Q: A lone tryptophan sits in this site on MLP-like protein 328 (MLP328) from Arabidopsis thaliana. The binder is a nanobody, numbered sequentially rather than by an antibody scheme.

Target: MATSGTYVTEVPLKGSAEKHYKRWRSENHLFPDAIGHHIQGVTIHDGEWDSHGAIKIWNYTCDGKPEVFKERREIDDENMAVTFRGLEGHVMEQLKVYDVIFQFIQKSPDDIICKITMIWEKQNDDMPEPSNYMKFVKSLAADMDDHVLKA

Starting nanobody: AVQLQASGGGFVQPGGSLRLSCAASGFTFSDYAMGWFRQAPGKEREFVSAISWSGDSTYYADSVKGRFTISRDNSKNTVYLQMNSLRAEDTATYYCAADEYITYSSPKEYDYWGQGTQVTVSS

Here is the predicted structure of the unmutated complex.
Amino acid sequence: MATSGTYVTEVPLKGSAEKHYKRWRSENHLFPDAIGHHIQGVTIHDGEWDSHGAIKIWNYTCDGKPEVFKERREIDDENMAVTFRGLEGHVMEQLKVYDVIFQFIQKSPDDIICKITMIWEKQNDDMPEPSNYMKFVKSLAADMDDHVLKA
Amino acid sequence: AVQLQASGGGFVQPGGSLRLSCAASGFTFSDYAMGWFRQAPGKEREFVSAISWSGDSTYYADSVKGRFTISRDNSKNTVYLQMNSLRAEDTATYYCAADEYITYSSPKEYDYWGQGTQVTVSS
């Protein structure tokens, strides 16, 4: 079995790539109100809501289990991409590398794609691959779609 | 019933080319990511290439990058693997796989599999 790998998906969304990107880049405090069945809280550990290199803590429910995740984000405004680099949390008990990249790409005036790339490495060969987390983050992007301002 | 029918394998000399095809039925092909995996005798099944459901993104194992090209034709429900500059280490049974929306680098995550087609590279 593979001890490291990459998962990718493309989530079709509506509206503006810039507005969707801003939500993920800078407005994570809005996630609990928008998609509270997935995300119960987001707090700043270090930096600002919109800072490259900020550290944020997420409280979420994945497969019916409440979990916590601490990440440092990297912001790439040129490509409208934000990377969450895993630092601590339940997922880091399974993985020693867990990086998730959300990139927003305008396809037409009202149609965008959120390309989600997950780069991972297991703590050891006995740990499961993180496909459940990939399905989870895909659902976050899909469910956030209705809560981003459109036209 | 879901079927993935891989074909196009054969015997080829080093440096040669083959084109594999995988015809799919029993699901909405345009909703599925497609992957190619291979297995040599005595080895585990390994990732070769994958293409996203939209066709906009393609992925390759380092060992085949620059030599192999994945593509899809949604009007024919078919994914292809063009294999150029073949080497002896490419000898394996090649399998196509499908999963709804997500490309995985691991074979265990794919829901549907074809029966495979043999590629043998030998002088």

How are edits to the nanobody judged?

A: Each effect comes from comparing modelled interfaces, so structures and outcomes alike are computed, not measured.

Q: What does tryptophan in place of Tyr101, in CDR3, do?

A: It is expected to enhance affinity greatly. The starting design has no reliable placement, whereas Trp101 rests against target Tyr7, Thr9, Ser131, Met134, Lys135 and Lys138. Its larger ring plausibly bridges strand and helix. This variant becomes the current lead.

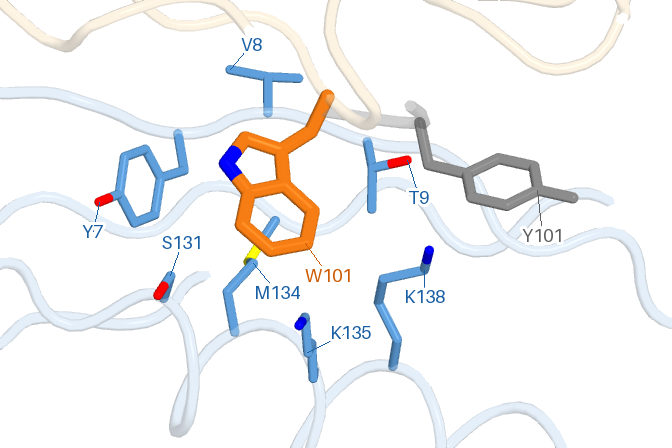
Tryptophan (orange) in place of Tyr101 (gray), with target residues in blue, including Tyr7, Thr9 and Met134. Here and below, any dashes link polar atoms that lie close in one sampled model; the description keeps to bonds found in a majority of the models.

Q: And glutamate in place of Asp99, with threonine in place of Ser106?

A: The pair is predicted to be harmless but no help, and is dropped. In CDR3, neither residue at 99 holds a target contact, and 106 only grazes the target either way.

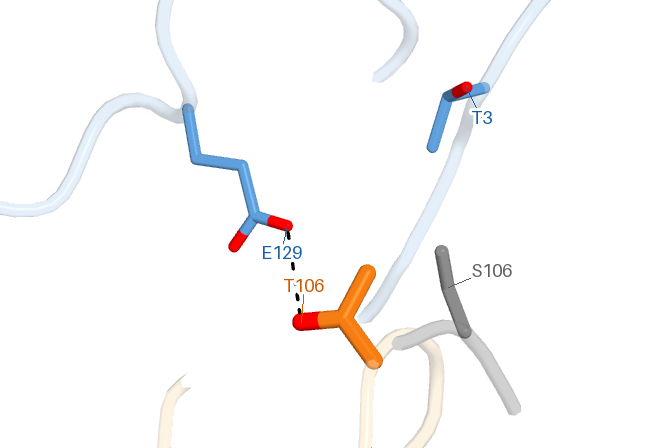
Threonine in place of Ser106, with target Thr3 and Glu129.

Q: What about glutamate in place of Ser57, in CDR2, with threonine in place of Ser106?

A: The predicted effect is neutral, so the current lead stands. Ser57 hydrogen-bonds to target Glu10. Glu57 instead forms a salt bridge with target Lys115 but lies near Glu10's like charge, so attraction and repulsion may cancel.

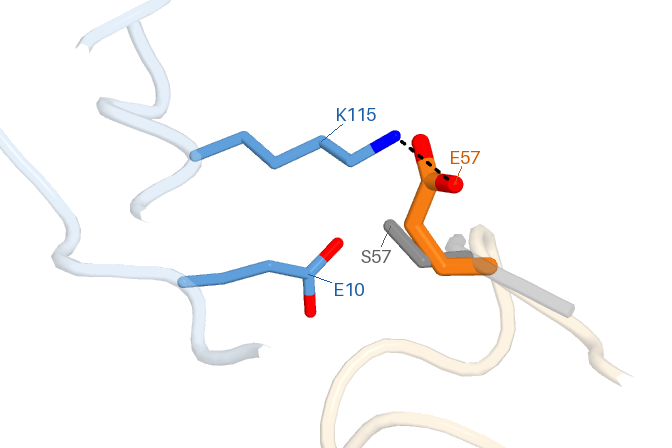
Glutamate in place of Ser57, with target Glu10 and Lys115.

Q: Glutamate in place of Asp31, arginine in place of Thr103 and leucine in place of Tyr104?

A: Together they are predicted to improve binding greatly, and all carry forward. Arg103 keeps threonine's contact with target Tyr7 and adds a hydrogen bond to target Ser131. Leu104, like tyrosine, lies against target Thr6 and pairs with its backbone. Position 31, in CDR1, makes no lasting contact. No single edit can take the credit.

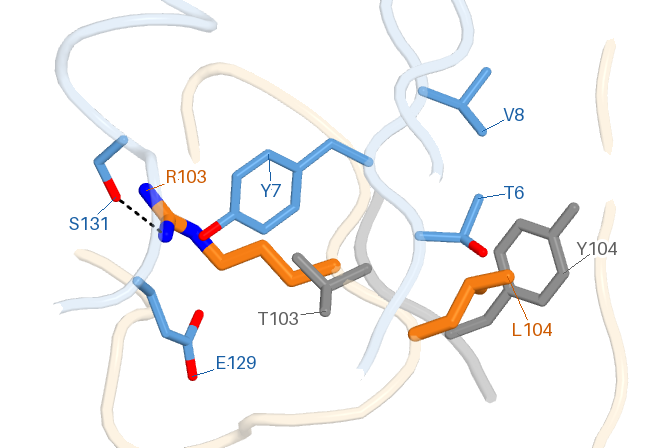
Arginine in place of Thr103 and leucine in place of Tyr104, with target Thr6, Tyr7 and Ser131.

Q: Aspartate in place of Glu31, tyrosine in place of Leu104 and threonine in place of Ser106?

A: This variant underperforms the current lead by far in silico. Tyr104 retains the contacts with target Thr6, and Thr106 keeps serine's hydrogen bond to target Glu129 while touching target Trp120. Binder Ser105 loses its hydrogen bond to the backbone of target Ser4, which may contribute.

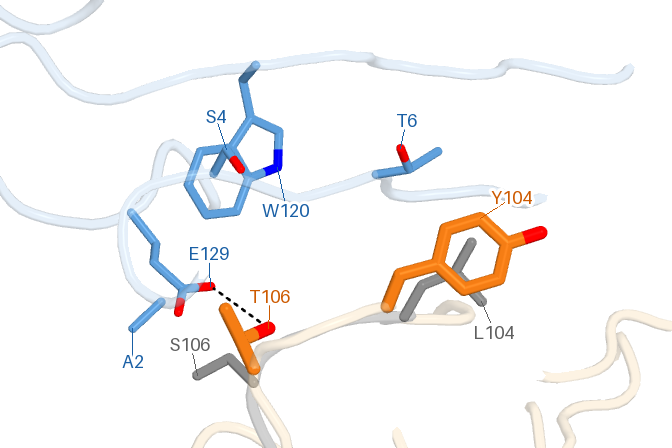
Threonine in place of Ser106 and tyrosine in place of Leu104, with target Thr6, Trp120 and Glu129.

Q: How about threonine in place of Ser57, and tyrosine in place of both Leu104 and Glu109?

A: The predicted effect is strongly negative. Thr57 keeps the hydrogen bond to target Glu10 but loses the one to target Lys115. Tyr109 removes a like charge beside target Glu129, without rescuing the variant.

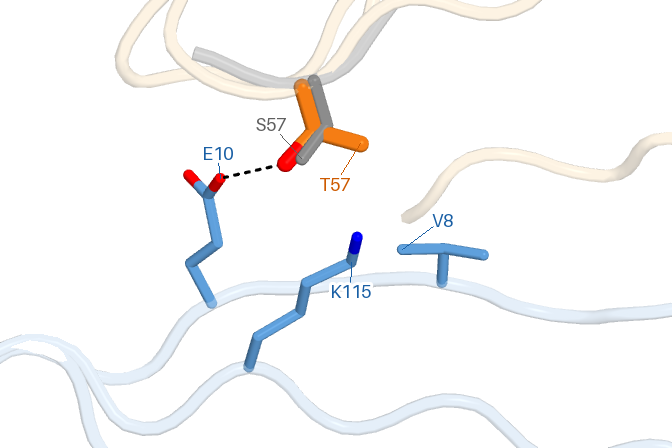
Threonine in place of Ser57, with target Val8, Glu10 and Lys115.

Q: And just threonine in place of Ser57 with tyrosine in place of Leu104?

A: They are expected to reduce affinity sharply. The bonds to target Lys115 and the target Thr6 backbone disappear, as does packing against target Val8 and Ile113. Tyr104 recurs in these large setbacks, suggesting that leucine fits better, though no variant isolates it.

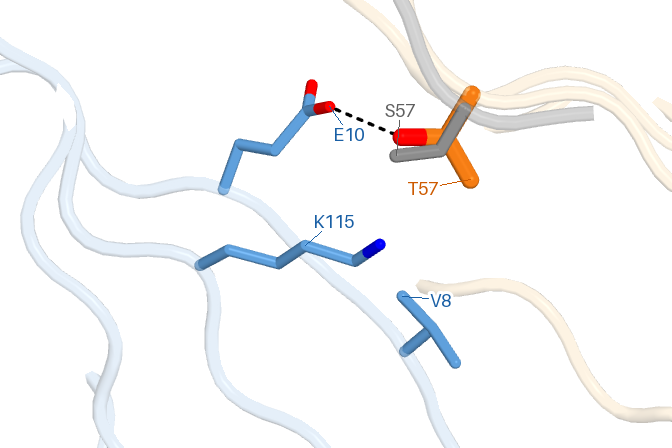
Threonine in place of Ser57, shown with target Val8, Glu10 and Lys115.

Q: Threonine in place of Ser57, arginine in place of Ala98, glycine in place of Ser105 and aspartate in place of Lys108?

A: This set outperforms the current lead in silico and replaces it. The contacts do not explain why: Thr57 bonds only to target Glu10, Gly105 trades a hydrogen bond to target Ser4 for glancing contact, and 98 and 108 remain without stable partners.

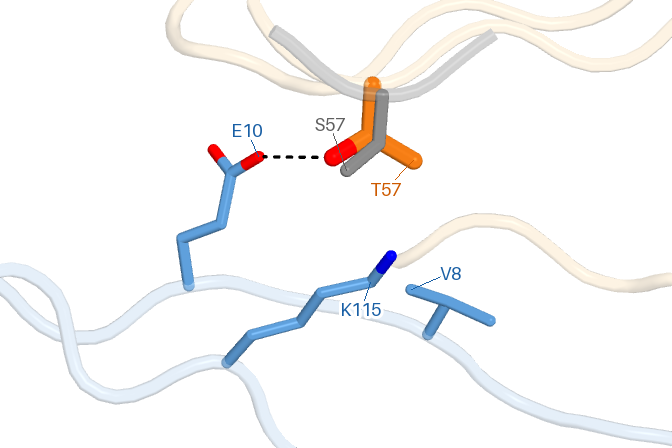
Target Val8, Glu10 and Lys115, with threonine in place of binder Ser57.

Q: What of arginine in place of Ser54 and tyrosine in place of Glu100?

A: They are predicted to be very harmful. Arg54 gives up serine's hydrogen bond to target Glu10 and leans on target Pro12, while binder Asp56 loses its salt bridge to target Lys107. Tyr100 loses glutamate's faint contacts. Arginine may be too long here.

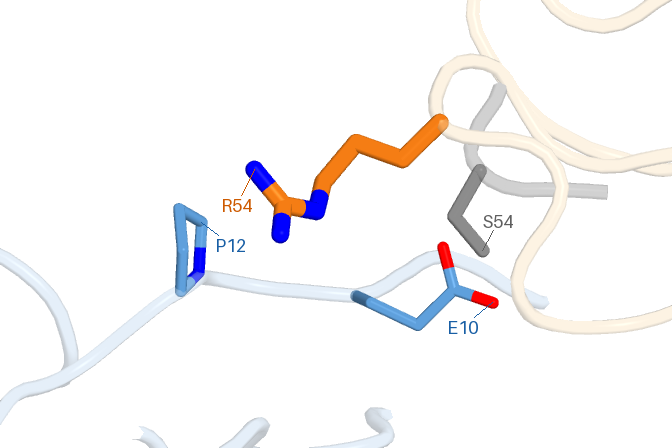
Arginine in place of Ser54, with target Glu10 and Pro12.

Q: Threonine in place of Ser54 and alanine in place of Arg98?

A: The predicted effect is slightly positive, and both are kept. Thr54 preserves the hydrogen bond to target Glu10 and adds packing against it, perhaps through its methyl group. Position 98 still has no steady partner.

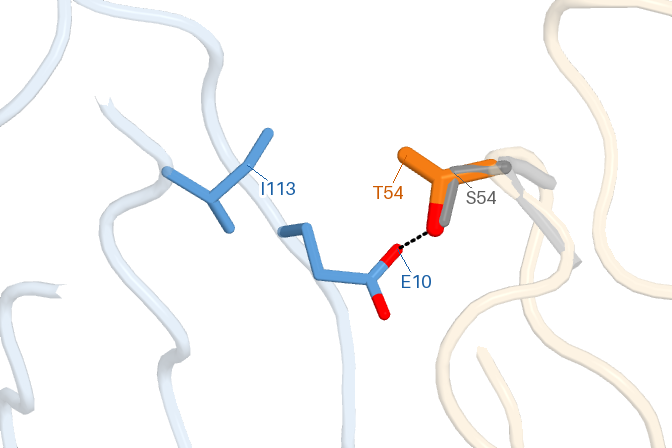
Threonine in place of Ser54, with target Glu10 and Ile113.

Q: Histidine in place of both Ser52 and Glu109?

A: That is predicted to impair binding severely. His52 lies along target Val8, Thr9 and Glu10 but lacks serine's hydrogen bond to Glu10, and binder Arg103 loses its bond to target Ser131. These losses may outweigh His109's new hydrogen bond to target Glu129.

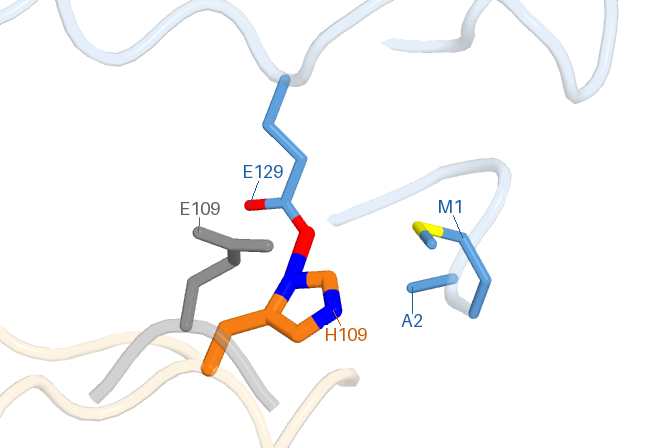
Histidine in place of Glu109, with target Met1, Ala2 and Glu129.

Q: Aspartate in place of Ser30, serine in place of Thr54 and tyrosine in place of Pro107?

A: They are predicted to be slightly helpful, and join the current lead. Ser54 still bonds to target Glu10 but loses threonine's packing, and neither 30 nor 107 engages the target steadily, leaving the gain unexplained.

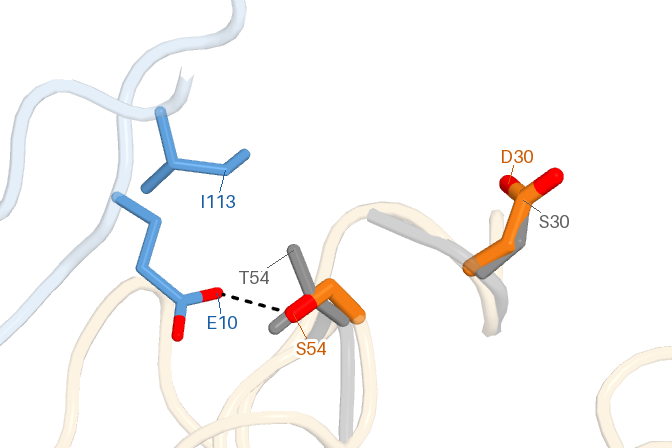
Serine in place of Thr54 and aspartate in place of Ser30, with target Glu10 and Ile113.

Q: Tryptophan in place of Tyr107 and glutamine in place of Glu109?

A: In silico, this variant slightly underperforms. Gln109 removes the like charge near target Glu129 and only brushes it, while 107 still lacks stable contact. Neither accounts for the decline.

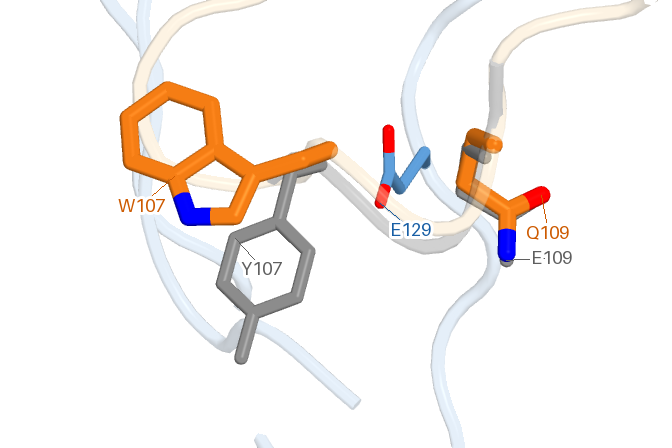
Glutamine in place of Glu109 and tryptophan in place of Tyr107, with target Glu129.

Q: Valine in place of Trp101 and tyrosine in place of Ser106?

A: They are expected to reduce affinity greatly. Val101 reaches target Tyr7, Thr9 and Met134 but loses the helix's Ser131, Lys135 and Lys138, a likely cause. Tyr106 may contribute, keeping the bond to target Glu129 but leaving target Trp120.

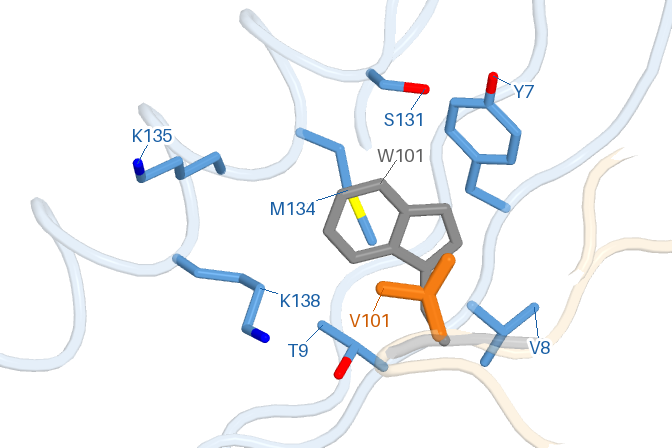
Valine in place of Trp101, with target Tyr7, Thr9, Met134 and Lys138.

Q: Which design comes out best overall?

A: The variant that introduces Asp30 and Tyr107, which far outperforms the start in silico. It also carries Glu31, Thr57, Trp101, Arg103, Leu104, Gly105 and Asp108.

Its sequence: AVQLQASGGGFVQPGGSLRLSCAASGFTFDEYAMGWFRQAPGKEREFVSAISWSGDTTYYADSVKGRFTISRDNSKNTVYLQMNSLRAEDTATYYCAADEWIRLGSYDEYDYWGQGTQVTVSS

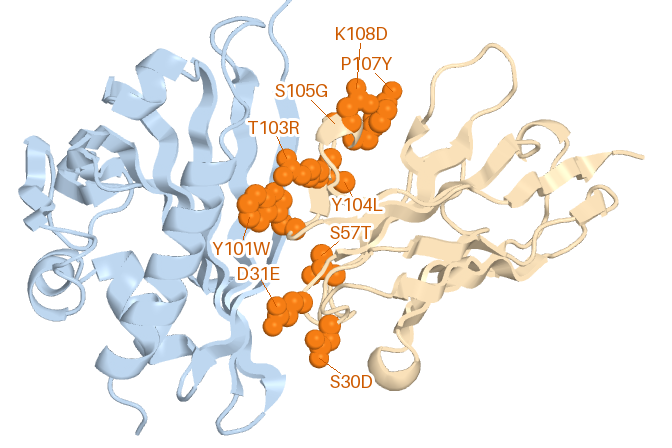
The final complex, target pale blue and binder pale orange, with side chains that differ from the start as orange spheres.

Q: So what does this target want from a binder?

A: In CDR3, the predictions favor tryptophan at 101, spanning the target's strand and helix. They also favor aliphatic Ile102 and Leu104, whose backbones pair with target Val8 and Thr6, and a long, positive Arg103 reaching target Tyr7, Ser131 and Glu129. In CDR2, they favor small hydroxyl side chains at 52, 54 and 57 around target Glu10, with Trp53 against target Pro12 and Asp56 pairing with target Lys107.

They disfavor variants with bulky residues at binder 52 or 54, valine at 101 or a return to tyrosine at 104, though each of those edits comes with others.